# Editing a minibinder against the Melvirus terminase small subunit

Our target is the terminase small subunit from Melvirus.

Target sequence: MQHINYEEWDCKQQRVTLKVGKGLDATQALFYEFPSPHKETATYTLKNQDVEYKGTQRISAYLVYMHSVDEYDAAIKLVGSMKHWRKLCSLSWFMEGVPEYSFEGLEQWREDMRLRDESLAKRQLMEAAHGGNVNAQKLLFGTPTKKVKEEKPVKKDTSAIDSIVQSISRARN

Starting binder, 64 residues: MSERERERERERERRERLGLGMAIDLTLIFLEDVQEDHGGELDEETKRYIEEEMEFLREIKARL

This is the structural model for those sequences.
Amino acid sequence: MQHINYEEWDCKQQRVTLKVGKGLDATQALFYEFPSPHKETATYTLKNQDVEYKGTQRISAYLVYMHSVDEYDAAIKLVGSMKHWRKLCSLSWFMEGVPEYSFEGLEQWREDMRLRDESLAKRQLMEAAHGGNVNAQKLLFGTPTKKVKEEKPVKKDTSAIDSIVQSISRARN
Amino acid sequence: MSERERERERERERRERLGLGMAIDLTLIFLEDVQEDHGGELDEETKRYIEEEMEFLREIKARL
């Protein structure tokens, strides 16, 4: 059973590099969707899920992106440098997407990552509130009633979470 | 030939033209990186070949 580890993807181990030298073989498709004599060597697909092509997997750059801490992490994993990544970002089709190739574009990938981060943060806040953190309860639900707080003494805790919640509440006001 | 078949053929041609332009863009970025990162390691013949190839690719893309 073969499993792709998008979190630990490393383009150098996956031989994404192109040859350089006398008689340069400079043209290598990164994405298998493009017309190229080297299409069989393309590592990635523009689609949001991996694709099998002629017996080998083409790895979804989107899945690597979405299993990355941030765009810097994704850029290093996918193409090896922020320098190369920034050049890709200068391409309007890379940013805006290409419906003809079922590619939504990096602008949409950025929105998806933002939504992922918000969802994870909200889940962590909800878990803290359900565990009895009163500041988290206030941020999510408003001031708790006696039923919500339970009548047991609430441990007064100056934890980092309480400090962060207070900072968020102040910034909103 | 049906209207659906004609429309699919036009879509295929447009898709192929878009794909070629995108492949040229990626190739030009790669060649620029090679010149910037490894230019001092290339012999003069290879440098000239890269420059000529890049000019040719830009001309092809402009005609798409």

Every structure and binding effect we discuss comes from computation, and none has been measured.

## Y49W

In simulations, the Y49W design binds about as favorably as our starting binder. Position 49 sits on the binder's second helix, where neither tyrosine nor the larger tryptophan makes steady contact with the target. The start remains our working design.

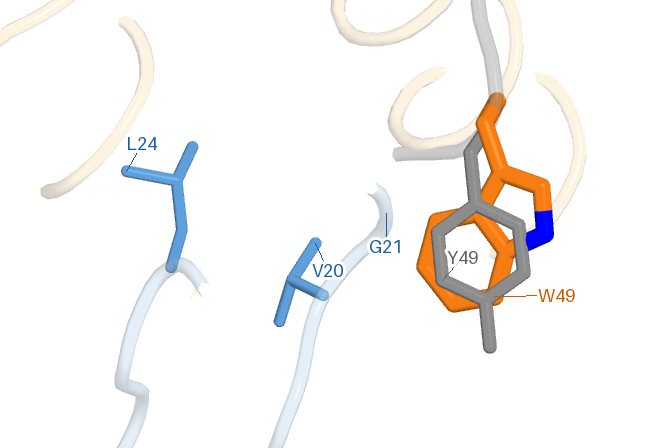
Y49W near target Val20, Gly21 and Leu24, with the old side chain gray, the new one orange and target residues blue. Throughout, dashed lines are the polar contacts of just the one model drawn; only those that persist from model to model count as bonds in the text.

## G19Y/L20W/E36K/Y49H

With G19Y/L20W/E36K/Y49H, the modelled complex seems far more loosely bound, and the binder cannot be placed reliably. Gly19 had a backbone hydrogen bond to target Tyr101, Leu20 grazed Pro35, and Tyr49 had no steady partner. Binder Glu36 formed salt bridges with target Lys83 and Lys87, which a lysine would likely repel. Crowding at 19 and 20 is also plausible, but we cannot separate the causes.

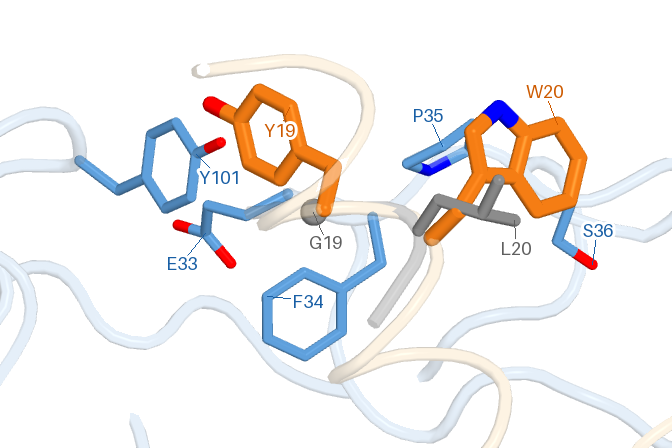
G19Y and L20W beside target Phe34, Pro35 and Tyr101.

## L18Y

According to the prediction, L18Y makes the binder worse at holding the target. Binder Leu18, on the first helix, packs against target Val98 and Glu100. A longer, stiffer tyrosine may not fit there, though we have no trustworthy pose to check.

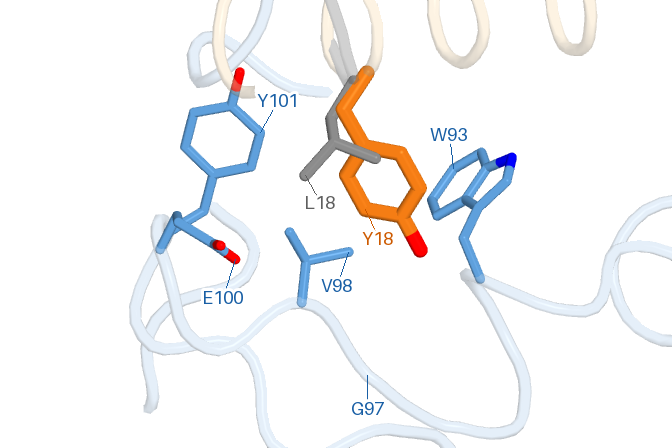
L18Y among target Trp93, Val98, Glu100 and Tyr101.

## L26Q

For L26Q, the computed verdict is an impaired binder. Binder Leu26 nestles against three target aromatics: Phe31, Phe34 and Trp93. Glutamine keeps Phe34, touches Ala29 and Leu30, and hydrogen-bonds to the backbone of Leu30 and Phe31, but leaves Trp93. Those bonds apparently do not repay the lost hydrophobic fit.

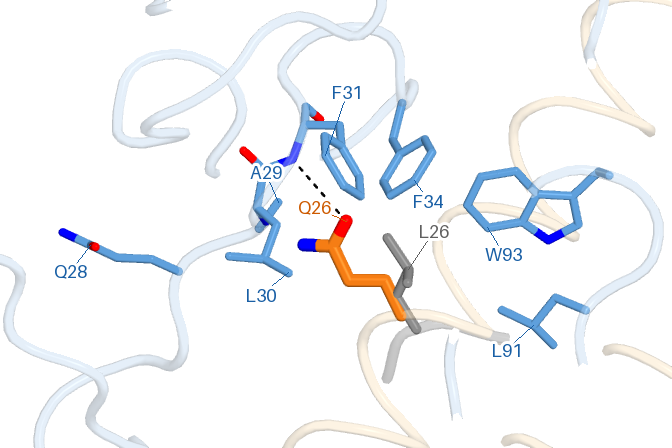
L26Q with target Ala29, Leu30, Phe31, Phe34 and Trp93.

## L31Y

The predicted outcome of L31Y is a gain in binding. Binder Leu31 had no steady partner, and tyrosine only brushes target Leu24, while binder Phe30 loses its contact with Ala26. The contacts do not really explain the gain. We carry L31Y into the working design.

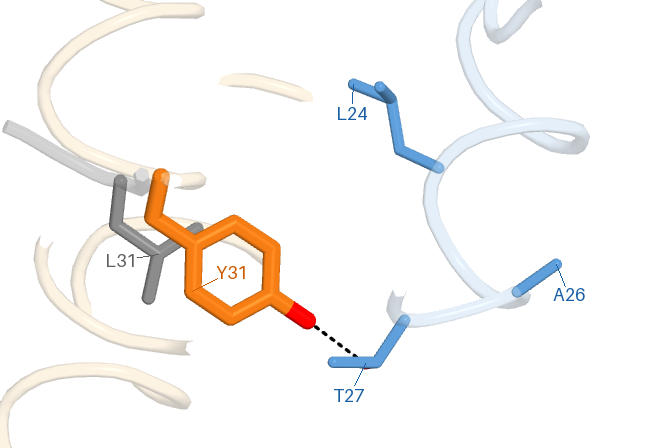
L31Y near target Leu24, Ala26 and Thr27.

## G19F

Relative to the working design, G19F is predicted to disfavor complex formation. Binder Gly19 lies lightly against target Phe34, Pro35 and Tyr101, and phenylalanine packs onto the first two. But look one helical turn back: binder Arg15 loses its hydrogen bonds to Glu100 and Tyr101, and its packing on Tyr101. Binder Glu11 also approaches the like-charged Glu100. The ring may be wedging the helix away from this target loop.

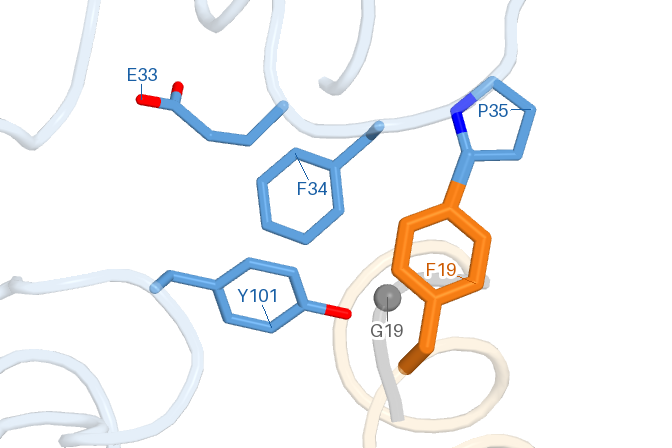
G19F against target Phe34, Pro35 and Tyr101.

## R10T/R15K/L20T/T27D

In simulations, the R10T/R15K/L20T/T27D design binds far more favorably than the working design. Binder Asp27 makes a hydrogen bond to target Gln28, where threonine had no steady contact. Lys15 keeps arginine's packing and backbone bond with target Tyr101, and packs on Glu100 where arginine bonded to its backbone.

Position 10 stays out of contact, position 20 still grazes target Pro35, and binder Ala23 moves from Phe34 to Ser36. The new hydrogen bond may help, but no edit is tested alone. All four go forward.

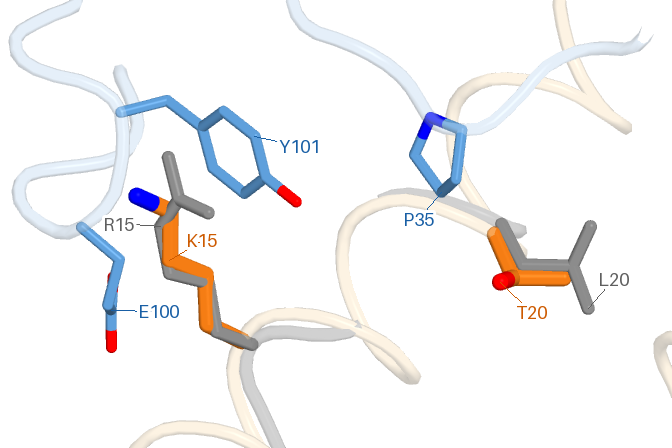
R15K and L20T with target Pro35, Glu100 and Tyr101.

## G19M/M22W/I29E/V34Y

With G19M/M22W/I29E/V34Y, the predicted complex seems much looser, and no dependable pose emerges. Binder Met22 had fitted among target Phe34, Trp93, Val98 and Tyr101, and Ile29 against His84, Lys87, Leu88 and Leu91. Tryptophan might overfill the first site, and glutamate would bring charge beside leucines at the second. Methionine also adds bulk at the close-lying position 19, while binder Val34 had no steady contact. The loss belongs to the set as a whole.

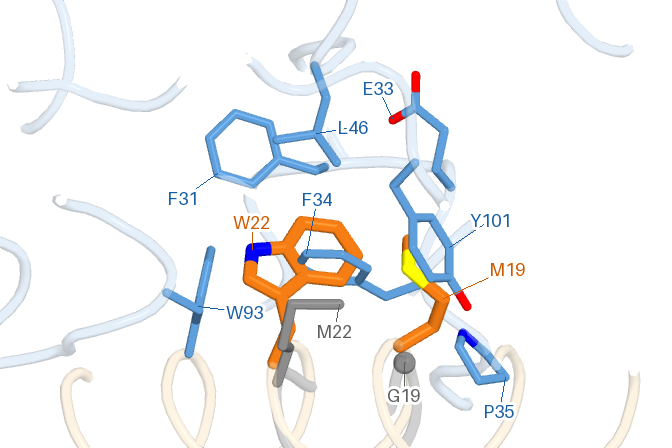
M22W and G19M, laid onto the earlier design's pose, near target Phe34, Trp93 and Tyr101.

## E16P

According to the prediction, E16P makes the binder far worse at holding the target. Binder Glu16 only skims target Pro35 and Tyr101, and proline has no steady contact. Next door, Lys15 loses its packing on Glu100 and Tyr101 and its backbone bond to Tyr101, although binder Leu18 picks up Tyr101 and Phe30 gains Thr27. Proline lacks the amide hydrogen a helix needs, so we suspect a distorted backbone.

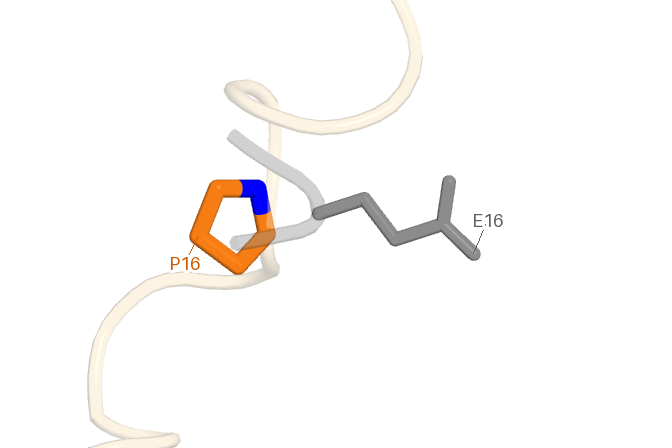
E16P, with the old binder laid onto the new pose and no target residue close enough to draw.

## D33V

For D33V, the computed verdict is an improved binder. Binder Asp33 packed on target Lys87 and formed a salt bridge with it. Valine gives up the bridge, keeps the packing and adds His84, while binder Asp37 now packs on Lys83. An exposed salt bridge can be worth little, since water competes for both charges, so the extra packing may matter more. D33V joins the working design.

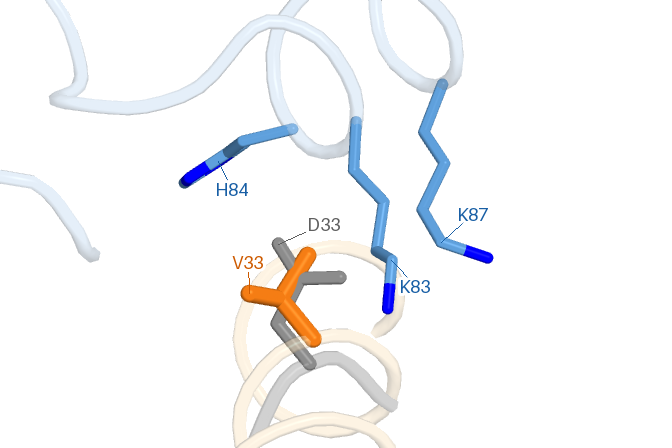
D33V beside target Lys83, His84 and Lys87.

## E16A

The predicted outcome of E16A is no real change in binding. Alanine, which suits a helix, skims target Pro35 and Tyr101 just as glutamate does. The charge seems dispensable, supporting the idea that proline's trouble is the backbone. We keep Glu16.

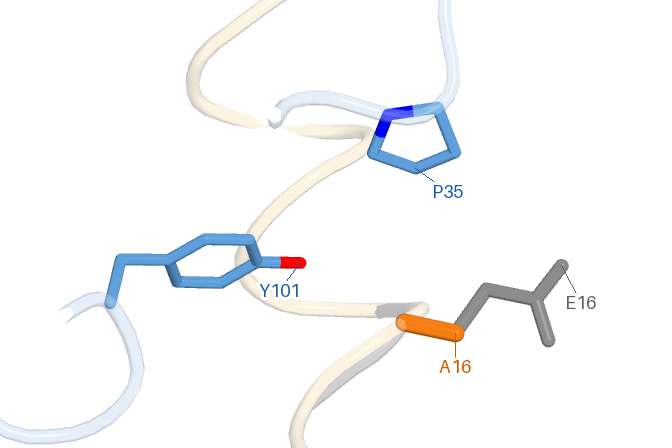
E16A near target Pro35 and Tyr101.

## L26Y

Relative to the working design, L26Y is predicted to disfavor the complex. Tyrosine keeps leucine's contacts with target Leu30, Phe31 and Phe34, reaches Leu88, and both packs on Ala29 and bonds to its backbone. Several binder neighbors gain contacts too. Yet, like glutamine, it leaves Trp93, and binder Asp27 loses its bond to Gln28 and Asp37 its packing on Lys83. Leucine's nonpolar shape seems to matter more than a wider reach.

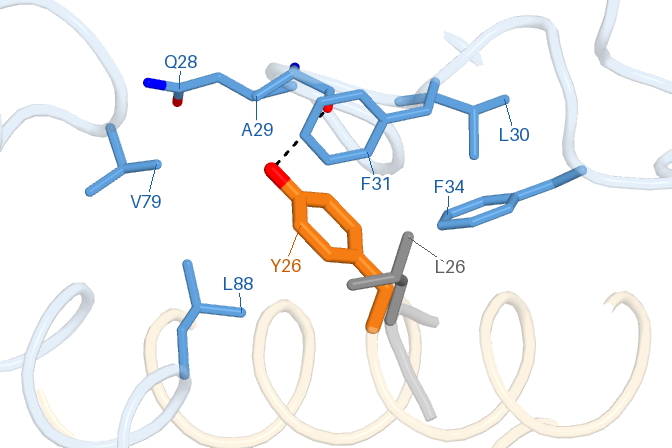
L26Y among target Ala29, Leu30, Phe31, Phe34 and Leu88.

## Y49V

In simulations, the Y49V design binds about as favorably as the working design. By now, binder Tyr49 rests on target Val20 and Gly21. The shorter valine gives that up at no apparent cost, so this contact probably contributes little. Tyr49 stays.

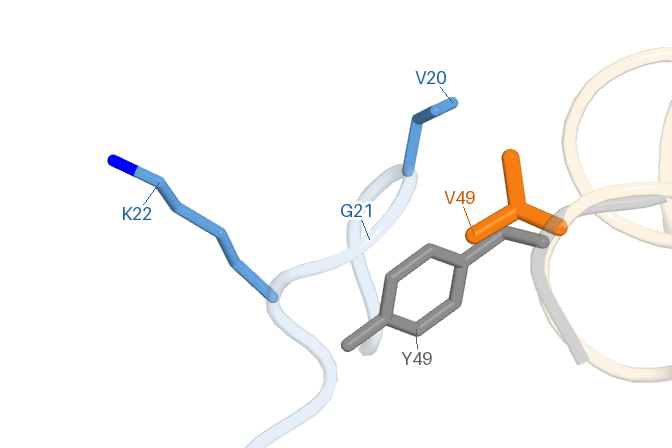
Y49V near target Val20, Gly21 and Lys22.

## A23V/D25S/F30Y/Y49L

With A23V/D25S/F30Y/Y49L, the modelled complex seems more loosely bound. Binder Ser25 still packs on target Leu91 but lacks aspartate's hydrogen bond to Trp93. Tyr30 keeps phenylalanine's contact with target Leu18, trading target Asp25 and Gln28 for Thr27. Position 23 switches from target Ser36 to Phe34, and position 49 leaves Val20 and Gly21 to graze Lys22. The missing Trp93 bond is a reasonable suspect, but it is not isolated.

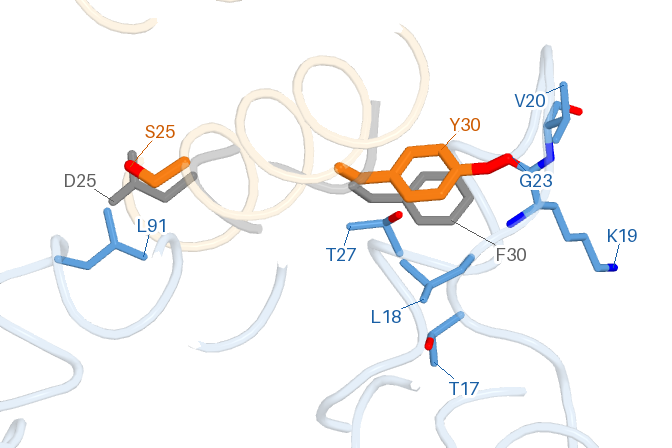
F30Y and D25S with target Leu18, Thr27 and Leu91.

## G19W

According to the prediction, G19W makes the binder worse at holding the target. Tryptophan packs on target Tyr101, which glycine only brushed, and binder Phe30 gains Ala26. But binder Lys15 loses its packing on Tyr101 and its hydrogen bonds to Glu100 and Tyr101. We saw this with phenylalanine: a ring at 19 appears to displace position 15.

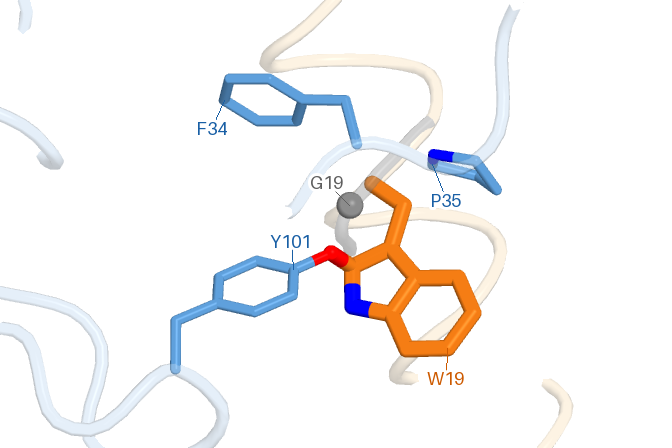
G19W beside target Phe34, Pro35 and Tyr101.

## E16N

For E16N, the computed verdict is an equivalent binder. Asparagine packs on target Pro35, which glutamate merely skimmed, while binder Lys15 loses its bond to the Glu100 backbone. Either these changes cancel or both are minor. The working design is unchanged.

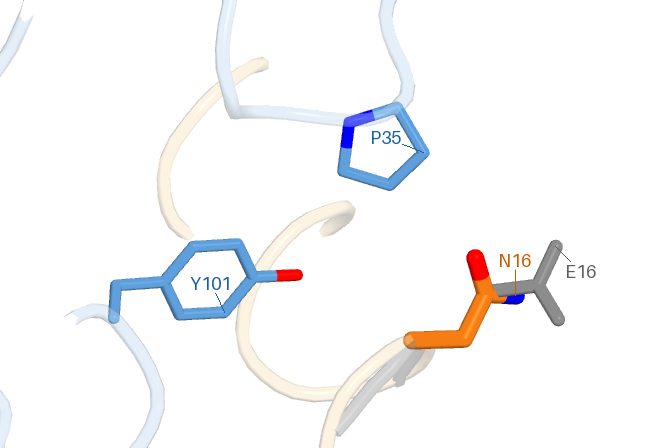
E16N near target Pro35 and Tyr101.

## K15F/L18N/M22D/E32Q

The predicted outcome of K15F/L18N/M22D/E32Q is a large loss of binding. The pose shifts: binder positions 15 and 18 abandon target Val98, Glu100 and Tyr101 for Pro37 and Pro35, respectively. Binder Asp22 keeps Phe34 and Trp93, even hydrogen-bonding to the latter, but loses methionine's contacts with Val98 and Tyr101. Gln32 still packs on target Lys87, without glutamate's salt bridge. Polar groups at 18 and 22 probably suit this hydrophobic surface poorly, though any of the four edits could contribute.

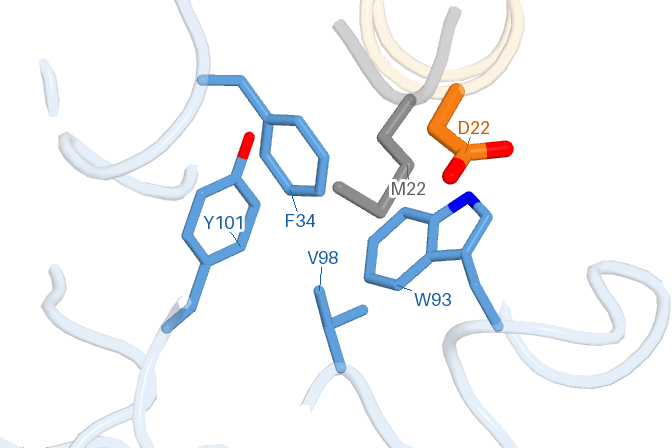
M22D among target Phe34, Trp93, Val98 and Tyr101.

## The final design

Our best design carries R10T/R15K/L20T/T27D/L31Y/D33V. It is predicted to bind far better than the start, with a confidently modelled interface.

Final sequence: MSERERERETERERKERLGTGMAIDLDLIFYEVVQEDHGGELDEETKRYIEEEMEFLREIKARL

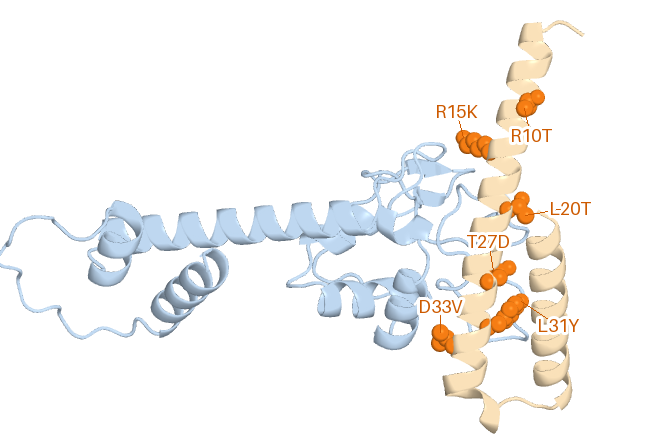
The final complex, with the target pale blue, the binder pale orange and side chains that differ from the start as orange spheres.

## What this target wants

The predictions favor one long helix with a nonpolar core: binder Leu18 against target Val98 and Glu100, Met22 and Leu26 against the aromatic cluster around Phe34 and Trp93, and Ile29 against Leu88 and Leu91. Leucine beats the alternatives tried singly at 18 and 26. The case for Met22 and Ile29 rests on contacts and combined edits.

Around that core, the favored design puts binder Lys15 against target Glu100 and Tyr101, hydrogen-bonds Asp25 to Trp93 and Asp27 to Gln28, and packs Phe30 on target Leu18. Target Lys83 and Lys87 meet binder Glu32, Glu36 and Asp37, yet position 33 does better with valine than with another acid. Tyrosine is preferred to leucine at 31, for unclear reasons.

Binder positions 16 and 49 tolerate several side chains. The predictions argue against proline at 16, rings in place of Gly19, tyrosine at 18, and glutamine or tyrosine at 26, even where the edit brings new contacts.